# Substitutions in an antibody Fv against a cold-shock protein

The target was a cold-shock protein from Bacillota: MDKYDLVDREFSGTVEWFNAEKGFGYIKADDGECCFVHFSNLIMDGFKCLKDGQRVVFEKSLDNRGLSVKDVRVMKS

The starting Fv, numbered sequentially along each chain, was: VH: EVQLVESGGGLVQPGGSLRLSCAASGFTISNYEIHWVRQAPGKGLEWVAYINLEFGSTSYADSVKGRFTISADTSKNTAYLQMNSLRAEDTAVYYCARAADPFNPENLESIDYWGQGTLVTVSS VL: DIQMTQSPSSLSASVGDRVTITCRASQSIYDLLAWYQQKPGKAPKLLIYSASRLQSGVPSRFSGSRSGTDFTLTISSLQPEDFATYYCQQDRGDPGLTFGQGTKVEIK

In silico complex, binder last:
């Protein structure tokens, strides 16, 4: 059981890189953790992708790849 | 059983064209990323192109950009590589390959299945 | 482009030897690295994915590790059937995929 799945806690971070052609990348959370992101976990209209340097909010989870994210939203500036 | 079967290789003169086919069975190509990887005689592996049908994207190596086109026909469960303006350095065995199940994050983007290859020889 | 520098280009070893092959990425690729085995006249076969995870059906004498941008494939006790060429491959995919140039392992 994943401790991040038991806590509805919002984290924020910065997209380190995202491959828009393959639909995955990594987020550097503000707490220093490096988190894997897959496009299927993005909450947005239209084409699901991120850009390097975008500020995002998300929930952390553990999966078979390790630390990842879900319910990822781009922060409004 | 997952299988990829390449066809369409052969002997062609420089400047000519060939179309390679990659017939897939045991999975639906629309849910995966399909790659072409080539190997010149006695040389290493060189990535050529991919098509990601789930995401709707393509990419090409610089050495083939503008000359090769990757495509797919989902009704035939088949990917294609259209090769134009062929050069001697394009001589290679061409493999069709599948990237791992996009719903299994452990080995996402690793190539888990390869065809046996089709030989393309560009010679005058 | 991400470049993968693989070494050595070839080696000879005896059955039972520990064999180590390395790849270095020109920039960070996280754990997005795979190792393949290719025997003469055959298509490549996936051995290791995500830098260190063993593909199903691959003998446990194969292992992978990562330190920063340096990646290592180890064969703990070389067997006669391990005669092959080994390739690393990055799959960060920006742009495209990149293979190392290969390491040919010959059994003495």

Every structure and binding effect you will meet here was predicted by computation, and none was measured.

## Heavy P105R

Let's begin in CDR-H3, with the starting design as the current lead. Heavy P105R replaced a proline whose backbone made a hydrogen bond to target R65.

Predicted affinity stayed about the same. The arginine kept that bond, packed against target F36 and H38, and formed a salt bridge with target D63, while heavy E54 lost touch with target F39. Why did the new contacts buy nothing? Perhaps they only repaid the cost of trading a rigid residue for a long, flexible one.

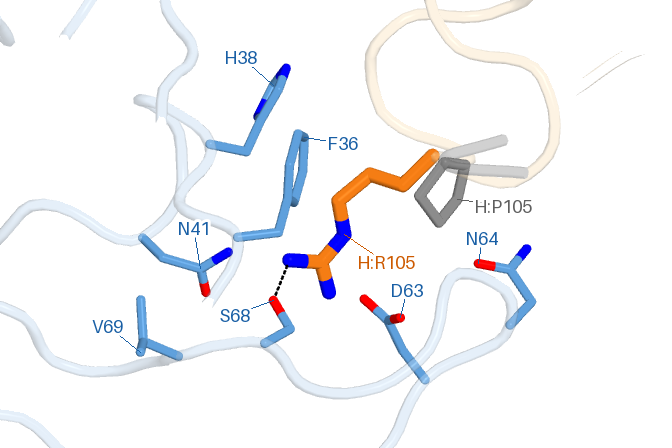
Heavy P105R near target F36, H38 and D63, with the old side chain in gray, the new one in orange and target residues in blue. Only one of the repeated predictions is pictured each time, with dashes for its possible hydrogen bonds; the text counts only contacts that most of the models share.

## Heavy E106K

One position along, heavy E106K reversed the charge of a glutamate that rested against N64, in a loop of the target.

The substitution made no real difference to predicted affinity. The lysine lay against target F36 and D63, with a backbone hydrogen bond to target R65, but heavy L108 gave up its own contact with F36. This looked like an even exchange, so we kept the glutamate.

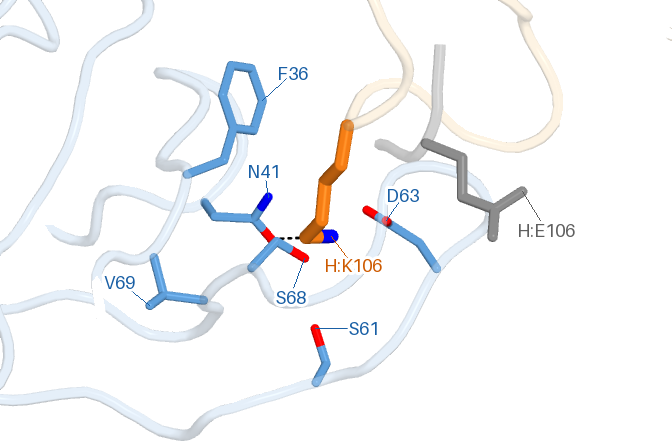
Heavy E106K with target F36, S61 and D63, the old binder laid onto the new pose.

## Light L32Y

Now to CDR-L1. Light L32Y put a tyrosine in place of a leucine that packed against W17 and F24, aromatic residues on the target's strands.

Predicted affinity fell, and the mutant could not be placed reliably on the target. We therefore had no new contacts to read. One possibility is that leucine already filled the space beside those rings, leaving little room for a longer, stiffer side chain.

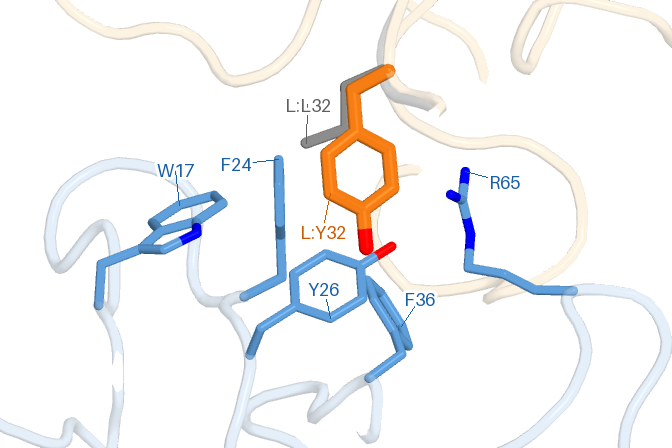
Light L32Y with target W17, F24 and Y26, the mutant laid onto the earlier design's pose.

## Light G93W

In CDR-L3, light G93W exchanged the smallest residue for the largest. The glycine's backbone had been hydrogen-bonded to target N19.

For this mutant, predicted affinity held roughly level. Its binding geometry was uncertain, however, so we could not say that the tryptophan had found a home or that the bond to N19 had survived. The glycine stayed.

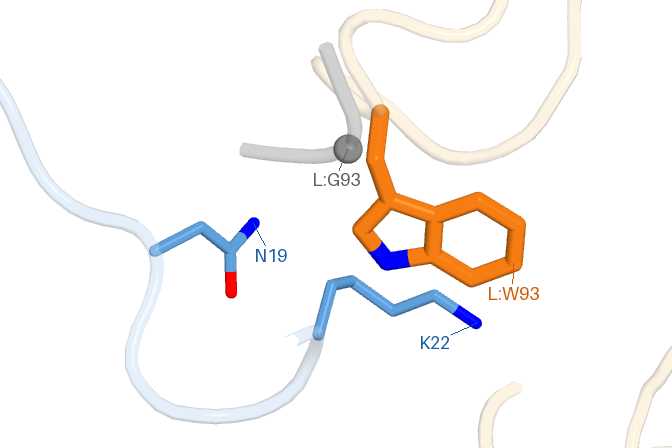
Light G93W beside target N19 and K22.

## Light R92W

Next door, light R92W replaced an arginine with two jobs: it packed against target W17, and its backbone hydrogen-bonded to target N19.

The result was a fall in predicted affinity, with no dependable model of the complex. You might expect one tryptophan to pair well with another. But arginine can also lie along an aromatic face, and its flexibility may have let it do so while keeping the backbone in reach of N19.

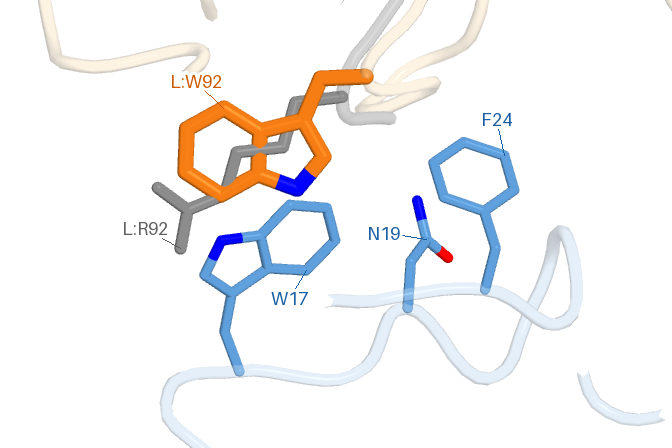
Light R92W with target W17, N19 and F24.

## Light R92F

Light R92F put a smaller, purely hydrocarbon ring where the arginine met target W17 and N19.

Predicted affinity dropped here too, and the pose was again unresolved. That suggested the trouble went beyond tryptophan's bulk. Both rings removed a positive charge, and both were less adaptable than the arginine.

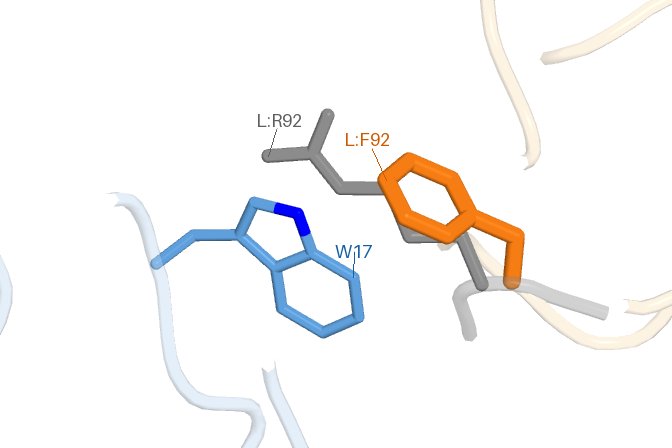
Light R92F next to target W17.

## Light R92E

Light R92E placed a flexible, negatively charged side chain at the same site, where the arginine lay on target W17 and bonded to N19.

This mutant also lost predicted affinity and gave no trustworthy pose. Flexibility and polarity were apparently not enough. An electron-rich tryptophan face generally suits a cation better than a carboxylate, which could explain the preference for arginine.

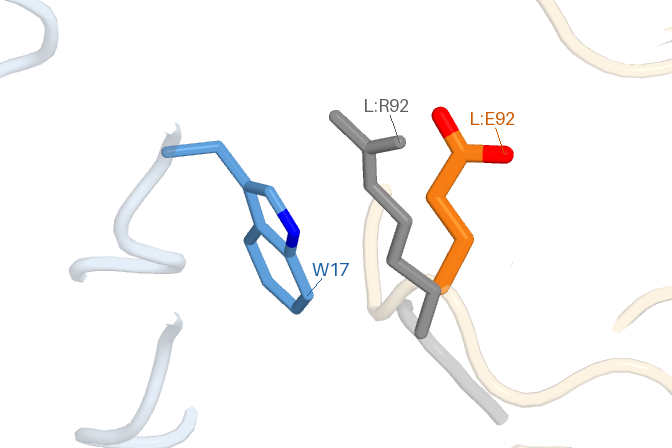
Light R92E and target W17, the mutant laid onto the earlier design's pose.

## Heavy F55W

Over in CDR-H2, heavy F55W enlarged a phenylalanine that nestled among target A20, E21, G23, F39 and F47.

Predicted affinity was essentially unchanged. The tryptophan still packed against target E21, F39 and F47, reached K48 and hydrogen-bonded to the backbone of A20, though it no longer touched G23. Elsewhere, heavy P105 picked up target H38 and heavy E54 lost target F39. The site seemed to accept either ring, and phenylalanine remained in the current lead.

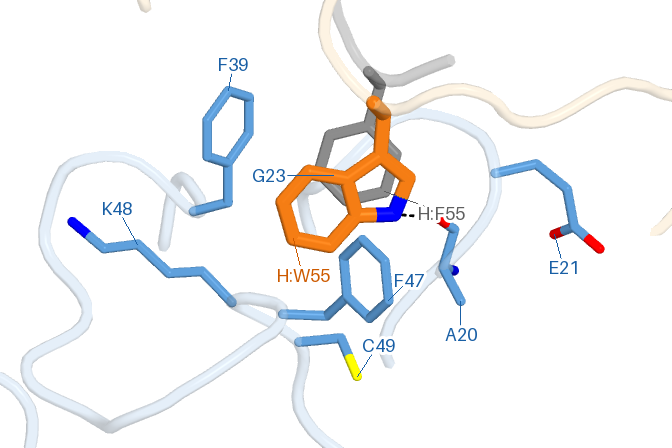
Heavy F55W among target A20, E21, G23, F39, F47 and K48.

## Heavy S59A

Further along CDR-H2, heavy S59A removed the hydroxyl from a serine that only grazed target E21.

We saw no appreciable shift in predicted affinity. The alanine made no lasting contact with the target, although heavy P105 again settled against target H38. The serine had probably contributed too little to be missed.

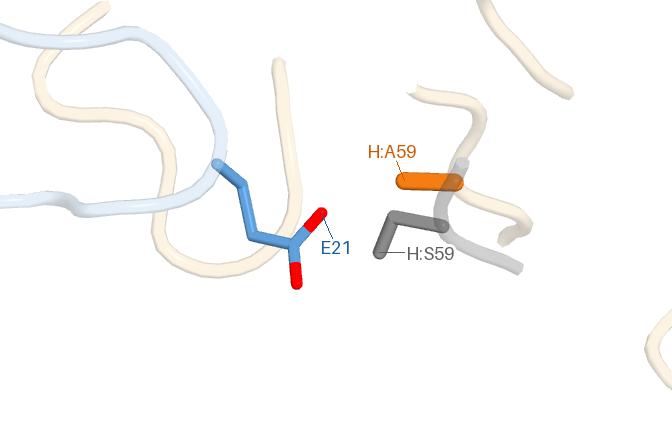
Heavy S59A near target E21.

## Light Y30F

Light Y30F removed a hydroxyl in CDR-L1. This tyrosine made hydrogen bonds to target E16 and W17 and packed against W17, Y26 and C34, all on the strands.

Predicted affinity rose, and the mutant became the current lead. The phenylalanine packed against target E16, W17 and Y26 without those hydrogen bonds. Meanwhile, light D94 gained packing and a hydrogen bond with target W17, and heavy E54 lost its contact with target F39.

How could losing hydrogen bonds help? A polar group must shed water to enter an interface, and its new bonds do not always repay that cost. The ring may have been the useful part of the tyrosine, with light D94 supplying W17 with another polar partner.

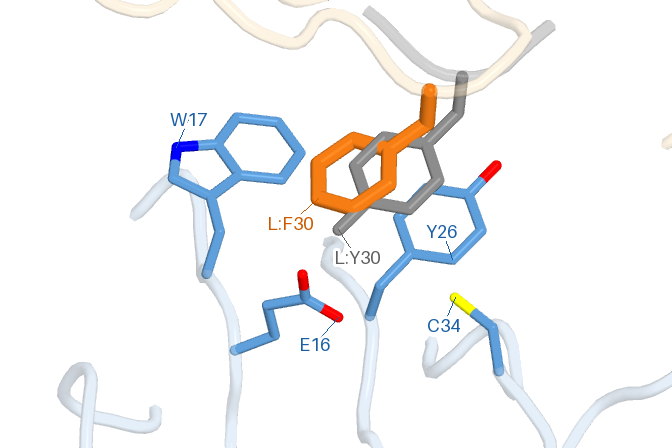
Light Y30F with target E16, W17, Y26 and C34.

## Heavy S57H

With light Y30F now in place, heavy S57H altered a CDR-H2 serine that touched target E21 and hydrogen-bonded to its backbone.

The effect on predicted affinity was negligible. Histidine kept the packing but dropped the bond. In CDR-H3, heavy E106 gained a backbone hydrogen bond to target N64, while heavy P105 lost its bond to target R65. These changes may have balanced out, and we retained the serine.

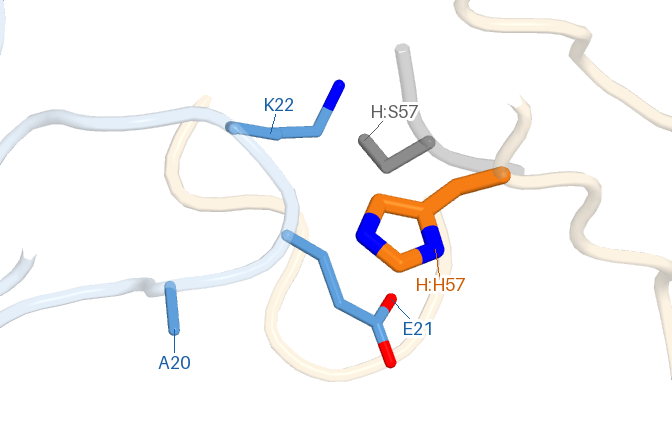
Heavy S57H beside target A20, E21 and K22.

## Heavy T58V

Heavy T58V swapped a CDR-H2 threonine, which just brushed target E21, for a nonpolar residue of similar shape.

Predicted affinity remained about where it was. The valine had no persistent target contact, and a hydrogen bond between light D31 and target Y26 disappeared. The position was probably too peripheral to matter much, so the current lead stood.

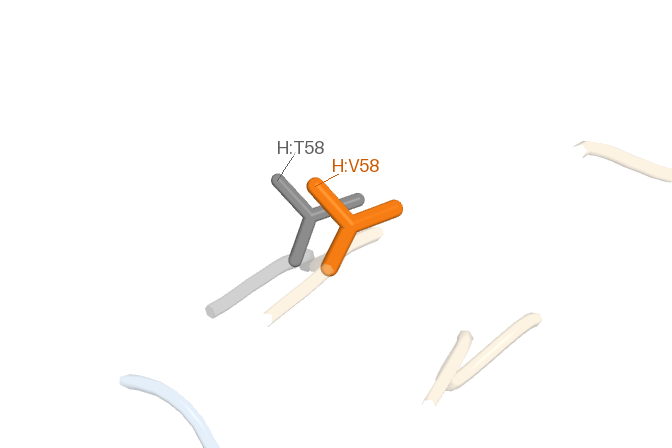
Heavy T58V, with no target residue close enough to be drawn.

## Heavy L108P

Back in CDR-H3, heavy L108P replaced a leucine that, in the current lead, packed against target F36 and R65.

Up went the predicted affinity, and this mutant took over as the current lead. Yet the proline made no consistent target contact in this model. The hydrogen bonds from the heavy P105 backbone to target R65 and from light D31 to target Y26 were also lost, so the contacts did not explain the gain. Proline restricts the backbone, and it may have held the loop in a shape better suited to binding.

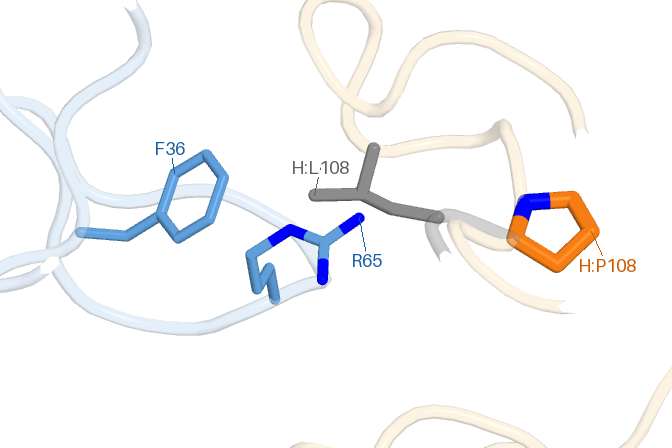
Heavy L108P with target F36 and R65.

## Light G93Q

Our current lead now carried light Y30F + heavy L108P. Light G93Q added a polar side chain to the CDR-L3 glycine whose backbone bonded to target N19.

Predicted affinity fell steeply, and no reliable pose emerged. Glycine allows backbone shapes that other residues resist, but remember that tryptophan had been roughly neutral here in the starting design. Size alone was therefore a poor explanation. The difference could have come from glutamine itself or from the changed background, and the models did not settle it.

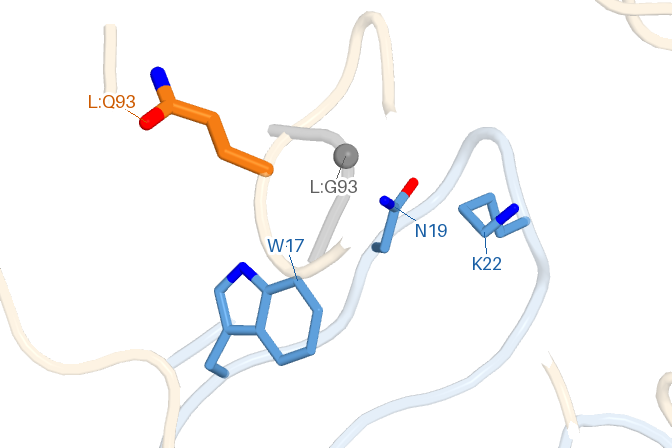
Light G93Q with target W17, N19 and K22, the mutant laid onto the earlier design's pose.

## Light R92I

Light R92I introduced a branched, aliphatic side chain in place of the arginine that packed on target W17 and bonded through its backbone to N19.

A large fall in predicted affinity followed, and the docking geometry was uncertain. Aromatic, acidic and aliphatic replacements had now all fared worse. The simplest inference was that this site favored arginine's combination of reach, positive charge and a flat tip beside W17.

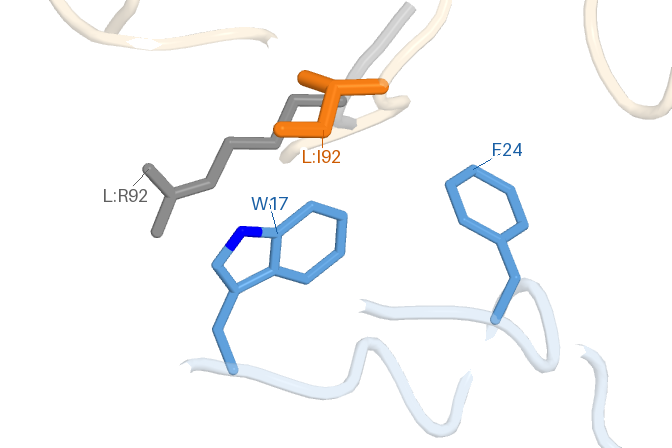
Light R92I near target W17 and F24.

## Heavy F103R

Heavy F103R exchanged a CDR-H3 phenylalanine, which packed against target H38, for a charged residue.

Predicted affinity rose sharply, making this mutant the current lead. The arginine made only glancing contact with target H38 and F39, so direct contacts could not account for so large a gain. It may have been better suited to a partly exposed position, or it may have favored a different loop shape.

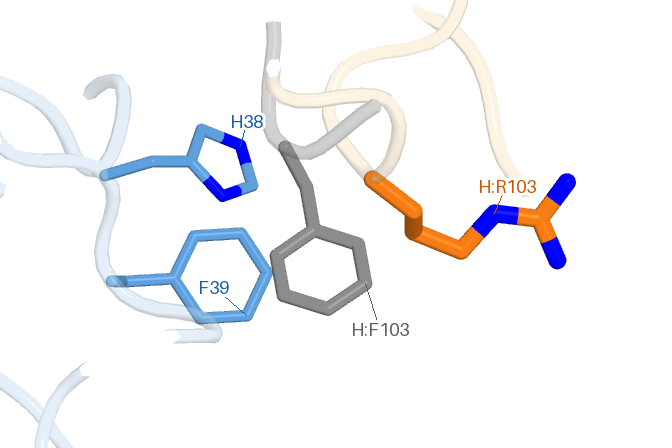
Heavy F103R with target H38 and F39, the old binder laid onto the new pose.

## Heavy P105R

Heavy P105R was then made on the background of light Y30F + heavy L108P + heavy F103R. Here the CDR-H3 proline packed against target H38.

This time predicted affinity fell a long way. The arginine merely skimmed target Y26. Heavy P102 lost its backbone hydrogen bond to target H38, and heavy E106 lost both its packing on target N64 and its backbone bond to R65. New contacts, from heavy S59 to target E21 and from heavy P102 to target F24, evidently did not compensate.

Recall that the same substitution had been neutral in the starting design. The remodelled loop had probably come to depend on this proline, which shows why a result on one background may not carry over to another.

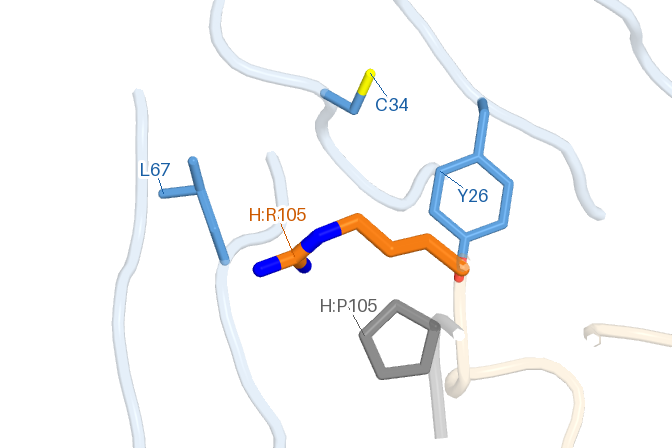
Heavy P105R with target Y26, C34 and L67, the old binder laid onto the new pose.

## Light Y30F + heavy L108P + heavy F103R

The best design overall combined these three substitutions. Its predicted affinity was far above that of the start, and its interface was modelled with confidence.

Its sequence was: VH: EVQLVESGGGLVQPGGSLRLSCAASGFTISNYEIHWVRQAPGKGLEWVAYINLEFGSTSYADSVKGRFTISADTSKNTAYLQMNSLRAEDTAVYYCARAADPRNPENPESIDYWGQGTLVTVSS VL: DIQMTQSPSSLSASVGDRVTITCRASQSIFDLLAWYQQKPGKAPKLLIYSASRLQSGVPSRFSGSRSGTDFTLTISSLQPEDFATYYCQQDRGDPGLTFGQGTKVEIK

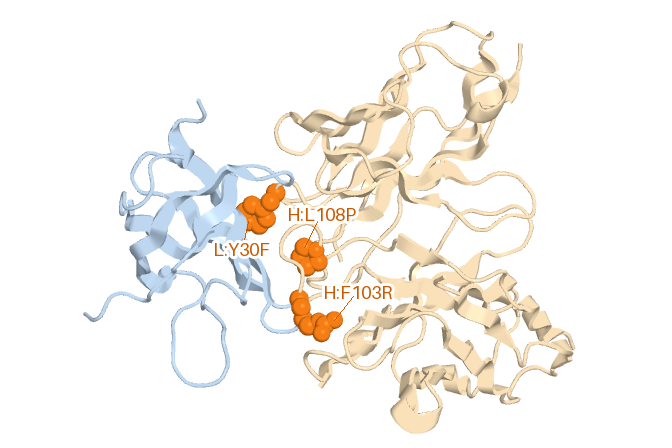
The whole final complex, with the target in pale blue, the binder in pale orange and the side chains that differ from the start as orange spheres.

## What this target wants from a binder

So what should you take away? The predictions favored nonpolar cover for the aromatic residues on the target's strands. Light F30 and L32 lay against target W17 and Y26, where phenylalanine beat tyrosine at 30 and leucine beat tyrosine at 32. Target W17 also met light R92 and D94, while the backbones of light R92 and G93 bonded to target N19.

In CDR-H3, the predictions favored arginine at heavy 103 and prolines at 105 and 108. In the final model, heavy P108 did pack against target F24, F36 and H38, with heavy P105 also on H38.

The target's loops took an aromatic ring at heavy 55, against F39 and F47, along with polar partners. Heavy E33 formed a salt bridge with target K22, and heavy E109 formed one with target R65, though neither glutamate was varied. Heavy E106 and light R53 hydrogen-bonded to target N64 and R65. The substitutions at heavy 57, 58 and 59 mattered little.

Finally, the predictions argued against replacing light R92, putting tyrosine at light 32 or glutamine at light 93, and trading heavy P105 for arginine once the loop had been remodelled. They also gave no reason to chase extra contacts for their own sake, since every gain came from a residue that made no richer contacts than the one it replaced.